The target is ABC-three component system middle component 7, from Gammaproteobacteria.

Target sequence: MITPTKSTPLKDSILFKMISILEKDFSKCTVHELYEMTKNDFSIVDDFLLSLDVLYILNLIEFNSDEETITKC

Starting minibinder sequence: QKEVEFKIEEDDDGNIHFIIEALDSSSPSDSRGAKLLIILAADLGAESIEISKNRLNITFSSDTYEEIMRELGSARRFELVMLLIEKLYIKLQ

Structure prediction before any mutation:
């Protein structure tokens, strides 16, 4: 059994940060552009990157490494 | 391909259980979708996460569940959450 301890507000959770990214008006943009659009919702860049990784795993975004771009699916 | 049953149940105390059961003796905690669900649930403040041989039971207190629903608060955010749940459900299949 795992008994997690929650001390972070819900708006700072990964789920709500993922929602914050998906709410932005983009179809394709660079990772840098997306971060600039969302940086008020993230206190550290690591949380932004984790949120993108989960969205990618769920096939909600696509990443082009050559262009460093994200496409909303 | 894994065979799992996914259920959401409210207990007598009002706590919400997200239950994943493996129908074929494989551990549901080994699936990519289950691992993701555990990470997201822990981050949202799940009261407990119980892992057994063929069952994963994620429990939210009624207070935490109500807070999550309050924070959603809009049809746009609700639609995004439903999309996320749908994608997660696909990963559990």
């Amino acid at each position: 059994m795992i008994t997690p301890t929650k001390s972070t507000p819900l708006k700072d959770s990964i789920l709500f940060k993922m929602i914050s990214i998906l709410e932005k008006d983009f179809s394709k943009c660079t990772v840098h552009e997306l971060y600039e659009m969302t940086k008020n919702d993230f206190s550290i860049v690591d949380d932004f990157l984790l949120s993108l990784d989960v969205l990618y795993i769920l096939n909600l975004i696509e990443f082009n490494s050559d262009e460093e771009t994200i496409t909303k699916c | 391909q894994k065979e799992v049953e996914f259920k959401i149940e409210e207990d007598d105390d009002g706590n919400i259980h997200f239950i994943i059961e493996a129908l074929d003796s494989s551990s549901p905690s080994d699936s990519r979708g289950a691992k993701l669900l555990i990470i997201l649930a822990a981050d949202l403040g799940a009261e407990s996460i119980e892992i057994s041989k063929n069952r994963l039971n994620i429990t939210f207190s009624s207070d935490t569940y109500e807070e999550i629903m309050r924070e959603l608060g809009s049809a746009r955010r609700f639609e995004l959450v439903m999309l996320l749940i749908e994608k997660l459900y696909i990963k559990l299949q």

Every structure and binding outcome described here is a computational prediction, not a measurement.

## Variant 1

Placing aspartate, glutamate and lysine in place of the binder's Leu36, Asp43 and Ile49, respectively, is expected to reduce affinity relative to the starting design, which serves as the baseline. Originally, Leu36 touches target Val54, Ile49 meets target Ile2 and Pro4, and Asp43 lies against target Ser13 and Ile14, with hydrogen bonds to Lys6 and Ile14. The variant has no reliable binding mode. Charges at two hydrophobic contacts are a plausible cause, although the mutations cannot be separated.

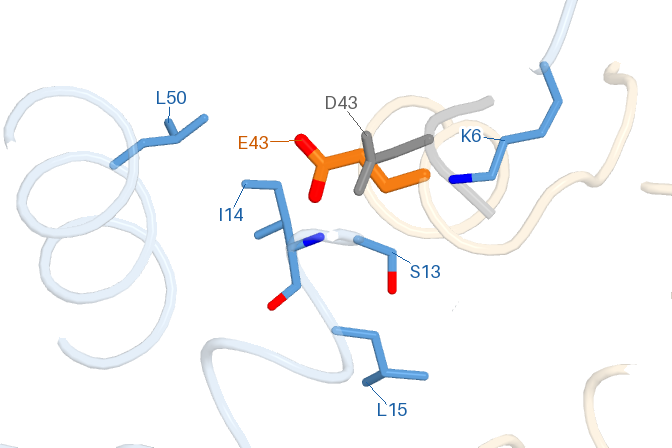
Glutamate in place of Asp43, overlaid on the earlier pose near target Lys6, Ser13 and Ile14, with the old side chain gray, the new one orange and target residues blue. In every panel, a dashed line is a polar contact in that particular model; the description keeps to bonds found in a majority of the models.

## Variant 2

With arginine in place of Leu40, the binder is predicted to bind worse. The leucine rests against target Ile14, whereas the variant cannot be placed with confidence. This nonpolar patch probably offers nothing to compensate for burying a charge.

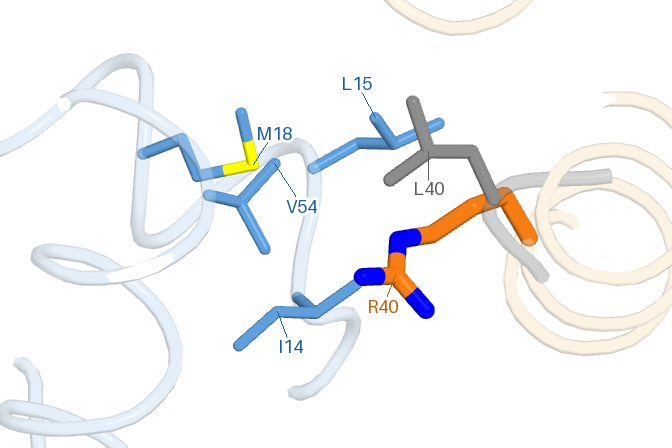
Arginine in place of Leu40, with target Ile14, Leu15 and Met18.

## Variant 3

Lysine in place of Arg77, together with alanine in place of Leu83, is disfavored by the calculation. In the baseline's third helix, Arg77 contacts target Ile19 and forms a salt bridge with target Glu23, while Leu83 covers target Leu60. No dependable pose emerges. Lysine keeps the charge but changes the hydrogen-bonding geometry, and alanine removes hydrophobic surface; either could matter.

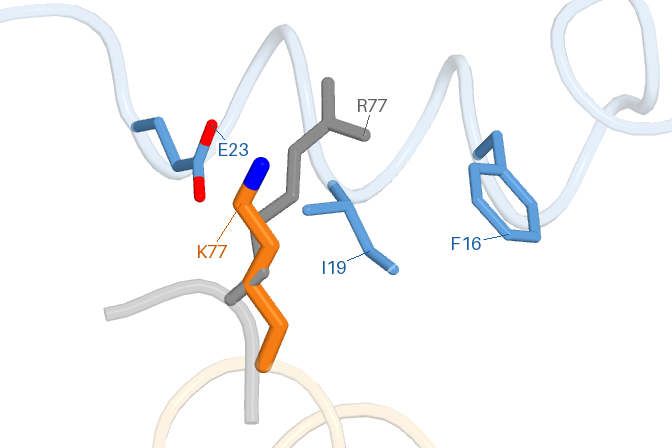
Lysine in place of Arg77, with target Phe16, Ile19 and Glu23.

## Variant 4

Glutamate in place of Leu44 and histidine in place of Leu84 are together expected to reduce affinity. Leu44 normally meets target Leu15 and Phe16, and Leu84 meets target Met18 and Leu60. The new complex is uncertain, consistent with polar groups being poorly suited to these hydrophobic partners.

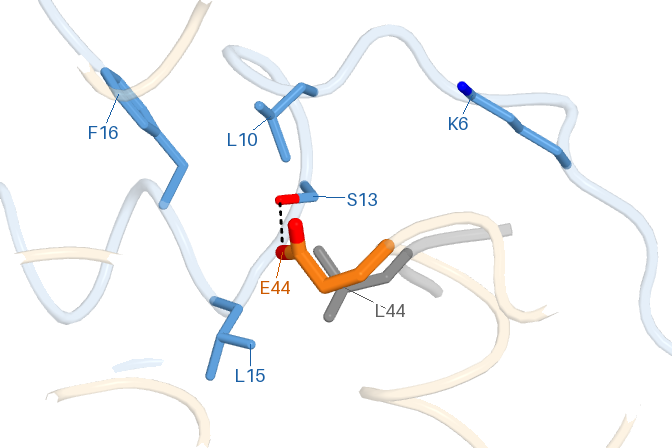
Glutamate in place of Leu44, with target Leu10, Leu15 and Phe16.

## Variant 5

Alanine in place of Leu40 and phenylalanine in place of Leu72 leave predicted affinity about the same. Position 40 shifts from target Ile14 to Leu15, and the ring at 72, in the second helix, adds target Leu10 and Ile19 to the existing Phe16 contact. Elsewhere, some contacts form and others break, so gains may offset losses. The baseline is retained.

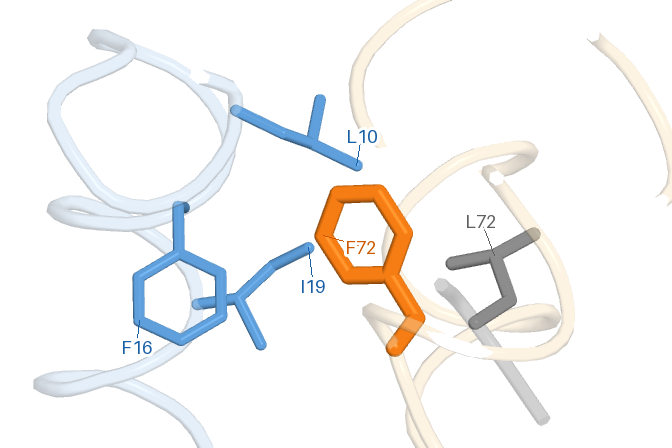
Phenylalanine in place of Leu72, with target Leu10, Phe16 and Ile19.

## Variant 6

A binder with lysine in place of Leu40 and leucine in place of Lys91 is predicted to bind worse, and its pose is unresolved. Lys91 only grazes target Ile57 and Asn59 in the baseline. The resemblance to variant 2 suggests that a positive charge near target Ile14 is the likelier problem.

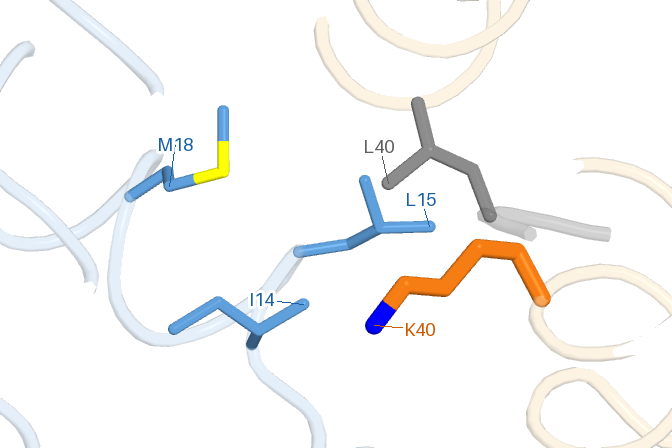
Lysine in place of Leu40, with target Ile14, Leu15 and Met18.

## Variant 7

Combining lysine in place of Arg77 with glutamate in place of Lys91 is disfavored by the calculation. Without a trustworthy pose, the fate of the salt bridge to target Glu23 is unknown. Lys77 is shared with variant 3, which casts suspicion on it, but the charge reversal at 91 may also contribute.

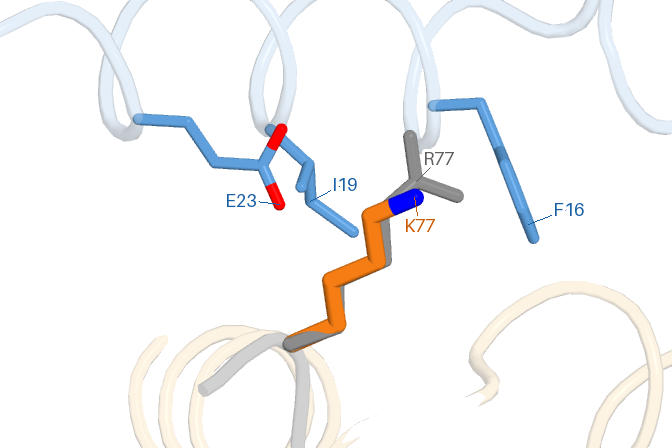
Lysine in place of Arg77, near target Ile19 and Glu23.

## Variant 8

Glycine in place of Ala42 is expected to enhance affinity greatly. The alanine, in the first helix, presses against target Pro4, whereas glycine only brushes Pro4, Thr5 and Lys6. Around it, binder Ile38 gains target Ile2, Leu44 gains target Leu10, and Leu40 moves from target Ile14 to Leu15. Asp43 loses its packing and hydrogen bond with target Ile14. Removing the methyl group may let the helix settle more comfortably against the target's N-terminal loop. This variant becomes the baseline.

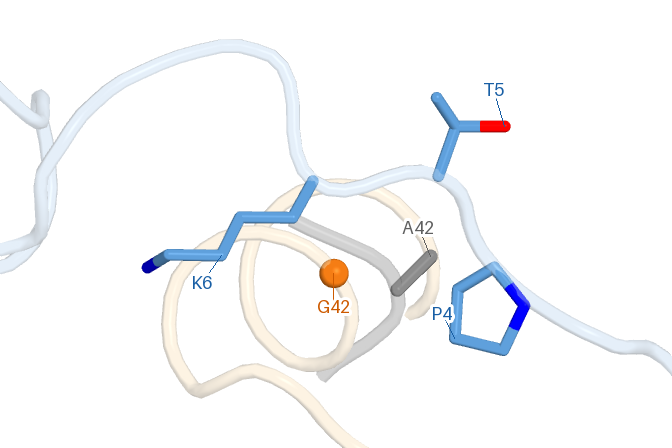
Glycine in place of Ala42, with the earlier binder overlaid on the new pose beside target Pro4, Thr5 and Lys6.

## Variant 9

With tyrosine in place of Leu44, the design is predicted to bind far worse. Leucine now sits against target Leu10 and Leu15, and replacing it leaves no credible pose. The site probably cannot accommodate the larger ring or its hydroxyl; like variant 4, this points to a preference for an aliphatic side chain.

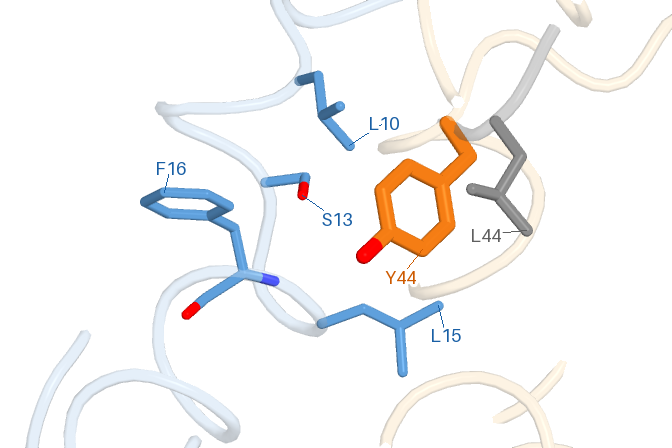
Tyrosine in place of Leu44, with target Leu10, Leu15 and Phe16.

## Variant 10

Aspartate in place of Glu50 is neither favored nor disfavored by the calculation, so the baseline stands. Both residues contact target Met1 from the binder's third strand, suggesting that the length of the acidic side chain matters little.

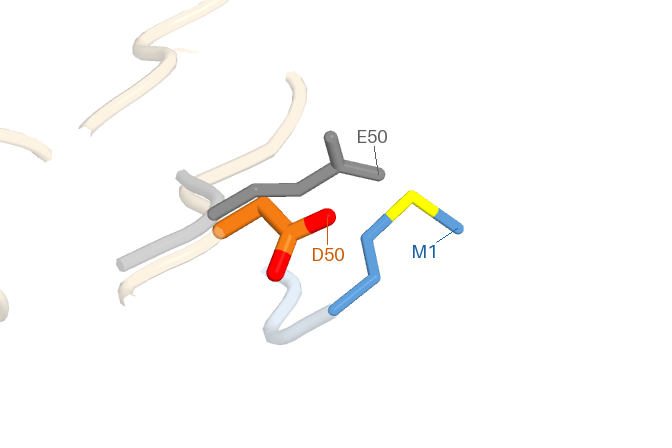
Aspartate in place of Glu50, with target Met1.

## Variant 11

Phenylalanine in place of Leu40, paired with valine in place of Ile49, is expected to enhance affinity. Where leucine contacts target Leu15, the ring also reaches Ile14 and Met18. Valine gives up packing against target Ile2 but keeps the backbone hydrogen bond to it and the contact with Pro4. Binder Leu72 also gains target Leu10. Broader hydrophobic coverage at 40 is a reasonable explanation, though neither mutation is tested alone. Both enter the baseline.

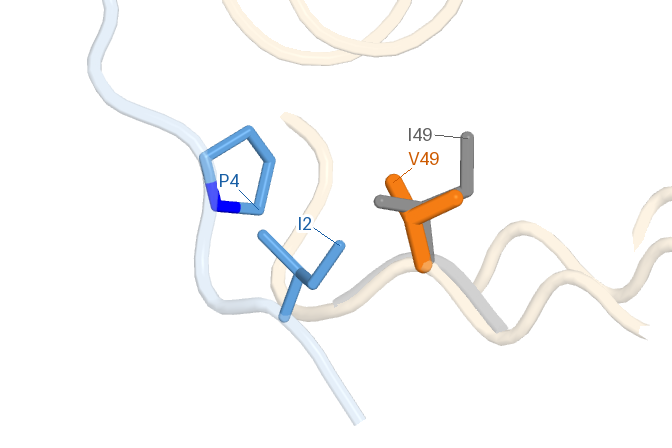
Valine in place of Ile49, with target Ile2 and Pro4.

## Variant 12

Predicted affinity is essentially unchanged by glutamate in place of Ile39. Neither residue makes lasting contact with the target, which may explain why a charge is tolerated here. Neighboring Phe40 loses target Ile14 without evident cost. The mutation is not kept.

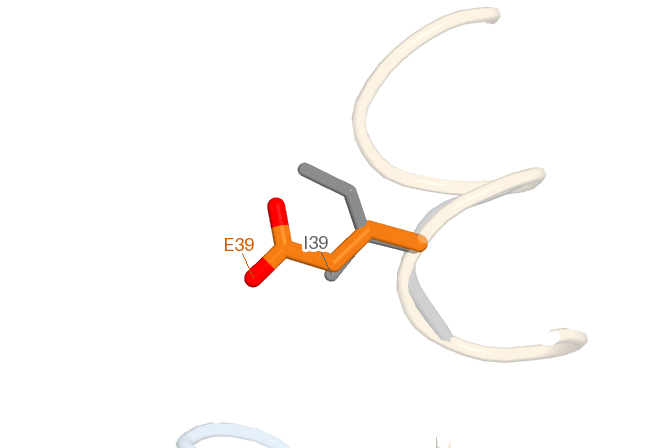
Glutamate in place of Ile39, with no target residue close enough to draw.

## Variant 13

With phenylalanine in place of Tyr65, the binder is predicted to bind about as well as the baseline, which is retained. This second-helix position has no consistent target partner with or without the hydroxyl.

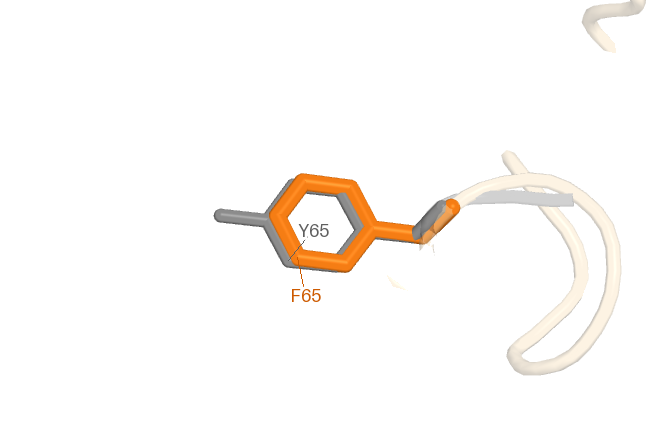
Phenylalanine in place of Tyr65, with no target residue in range.

## Variant 14

Phenylalanine in place of Gly33, isoleucine in place of Leu84 and alanine in place of Leu88 are jointly favored by the calculation. Position 33, previously without a steady partner, now lies against target Ile57 and Leu58. Ile84 preserves the leucine's contacts with target Leu15, Met18 and Leu22, while Ala88 largely withdraws from Leu58. Binder Leu36 and Phe40 gain target Leu58, and Ala41 gains target Pro4, although Phe40 loses target Ile14 and Lys91 loses target Ile57.

The first helix thus appears to take over coverage of Leu58, perhaps using room vacated at 88. Individual contributions are unresolved, and all three mutations are carried forward.

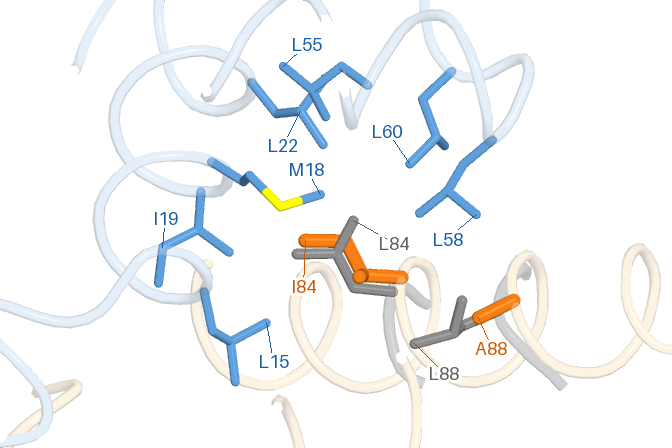
Isoleucine in place of Leu84 and alanine in place of Leu88, with target Leu15, Met18, Leu22 and Leu58.

## Variant 15

Methionine in place of Phe40, aspartate in place of Glu47 and methionine in place of Lys91 are expected to reduce affinity sharply. Phe40 spans target Leu15, Met18 and Leu58, but Met40 scarcely reaches Leu15. Position 47 remains marginal, and Met91 adds target Ile57 to its Leu58 contact. Binder Phe33 also loses target Leu58, and Ile38 loses target Ile2 and Pro4. Removing the ring may loosen the whole first helix, although the other mutations could share responsibility.

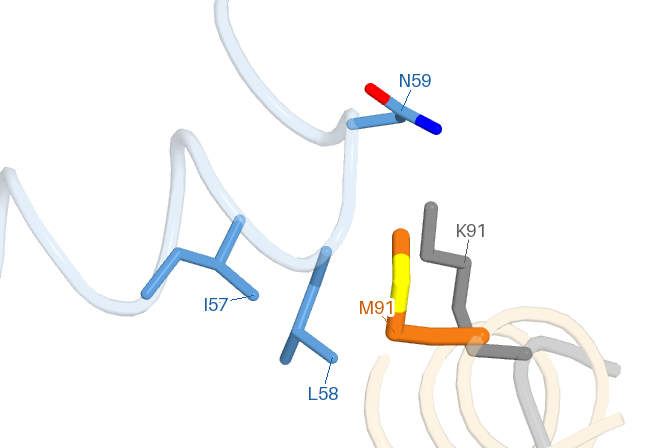
Methionine in place of Lys91, with target Ile57, Leu58 and Asn59.

## Variant 16

Tyrosine in place of Leu36 and phenylalanine in place of Leu80 have little effect on predicted affinity and are not adopted. Tyr36 keeps target Val54 but loses Leu58, while Phe80 meets the same target residues as leucine: Ile19, Leu22 and Glu23. The added bulk seems to fit without reaching new partners.

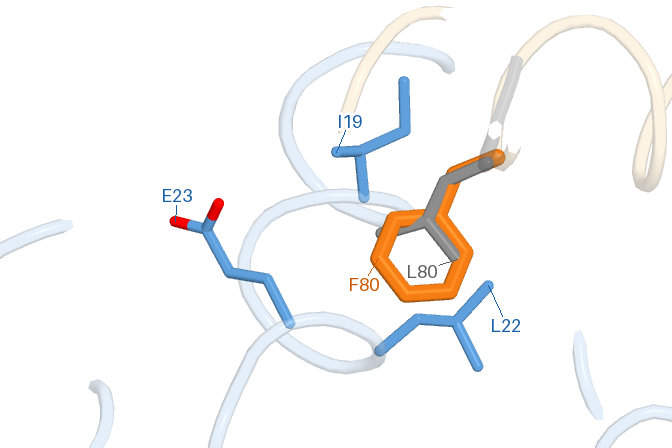
Phenylalanine in place of Leu80, with target Ile19, Leu22 and Glu23.

## Variant 17

The calculation is indifferent to glutamine in place of Arg77, and arginine stays. Glutamine still contacts target Ile19 and replaces the salt bridge to target Glu23 with a hydrogen bond. A positive charge therefore seems dispensable. Given the lysine variants, hydrogen-bond geometry may matter more, though those carried other mutations and used an earlier baseline.

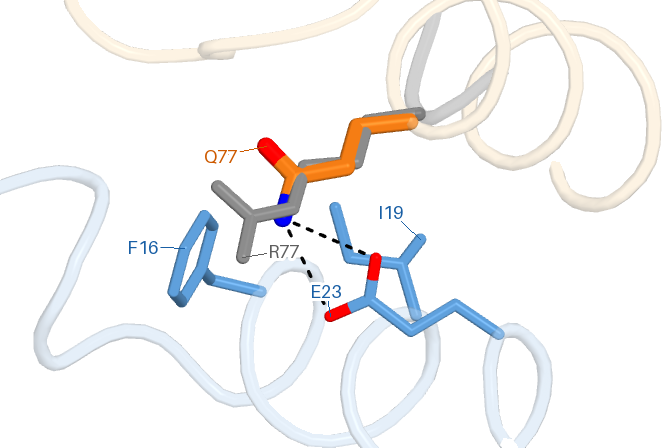
Glutamine in place of Arg77, with target Phe16, Ile19 and Glu23.

## Variant 18

With valine in place of Ile38 and alanine in place of Ile84, the design is predicted to bind about as well as before, and the baseline is kept. Val38 maintains contact with target Ile2 and Pro4. Ala84 trades close packing on target Leu15, Met18 and Leu22 for glancing contacts. The contacts do not explain why this loss costs so little.

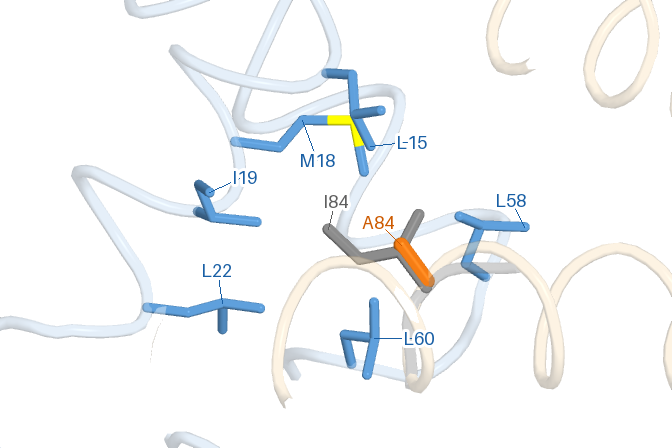
Alanine in place of Ile84, with target Leu15, Met18 and Leu22.

## Final design and target preferences

The best design is variant 14, which carries Phe33, Phe40, Gly42, Val49, Ile84 and Ala88. It has a confidently modelled interface and is predicted to bind far better than the starting design.

Final sequence: QKEVEFKIEEDDDGNIHFIIEALDSSSPSDSRFAKLLIIFAGDLGAESVEISKNRLNITFSSDTYEEIMRELGSARRFELVMLIIEKAYIKLQ

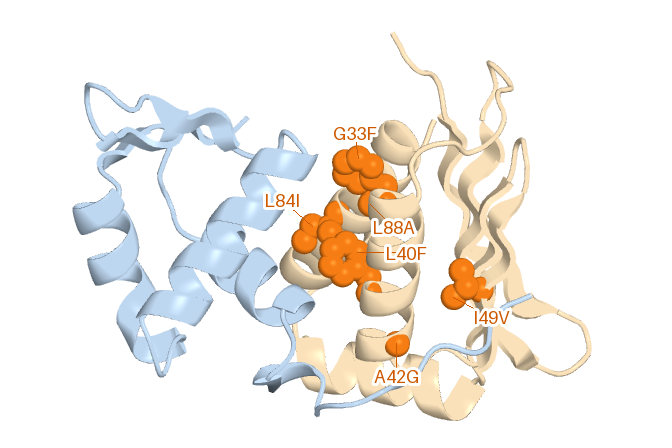
The final complex, with the target pale blue, the binder pale orange and side chains that differ from the start as orange spheres.

The predictions favor broad hydrophobic coverage of the target's helices. In the binder's first helix, Phe40 spans target Leu15, Met18 and Leu58, Phe33 covers target Ile57 and Leu58, and Leu44 fits against target Leu10 and Leu15. Leu72 adds target Leu10 and Phe16, while nonpolar residues at binder positions 80, 81, 83 and 84 cover target Ile19, Leu22, Met18 and Leu60. Position 77 accepts arginine or glutamine opposite target Glu23.

Along the target's N-terminal loop, the favored arrangement has a backbone hydrogen bond from binder position 49 to Ile2, another between Asp43 and target Lys6, and small or branched nonpolar residues around Pro4. Glycine at 42 is the one gain traced to a single mutation.

The calculations argue against positive charge at 40 and tyrosine at 44. Less certainly, because they appear only in combinations, they disfavor methionine at 40, lysine at 77, and charged or strongly polar residues at the hydrophobic contacts made by 36, 44, 49 and 84. The mutations tried at 39, 50 and 65 offer no predicted gain.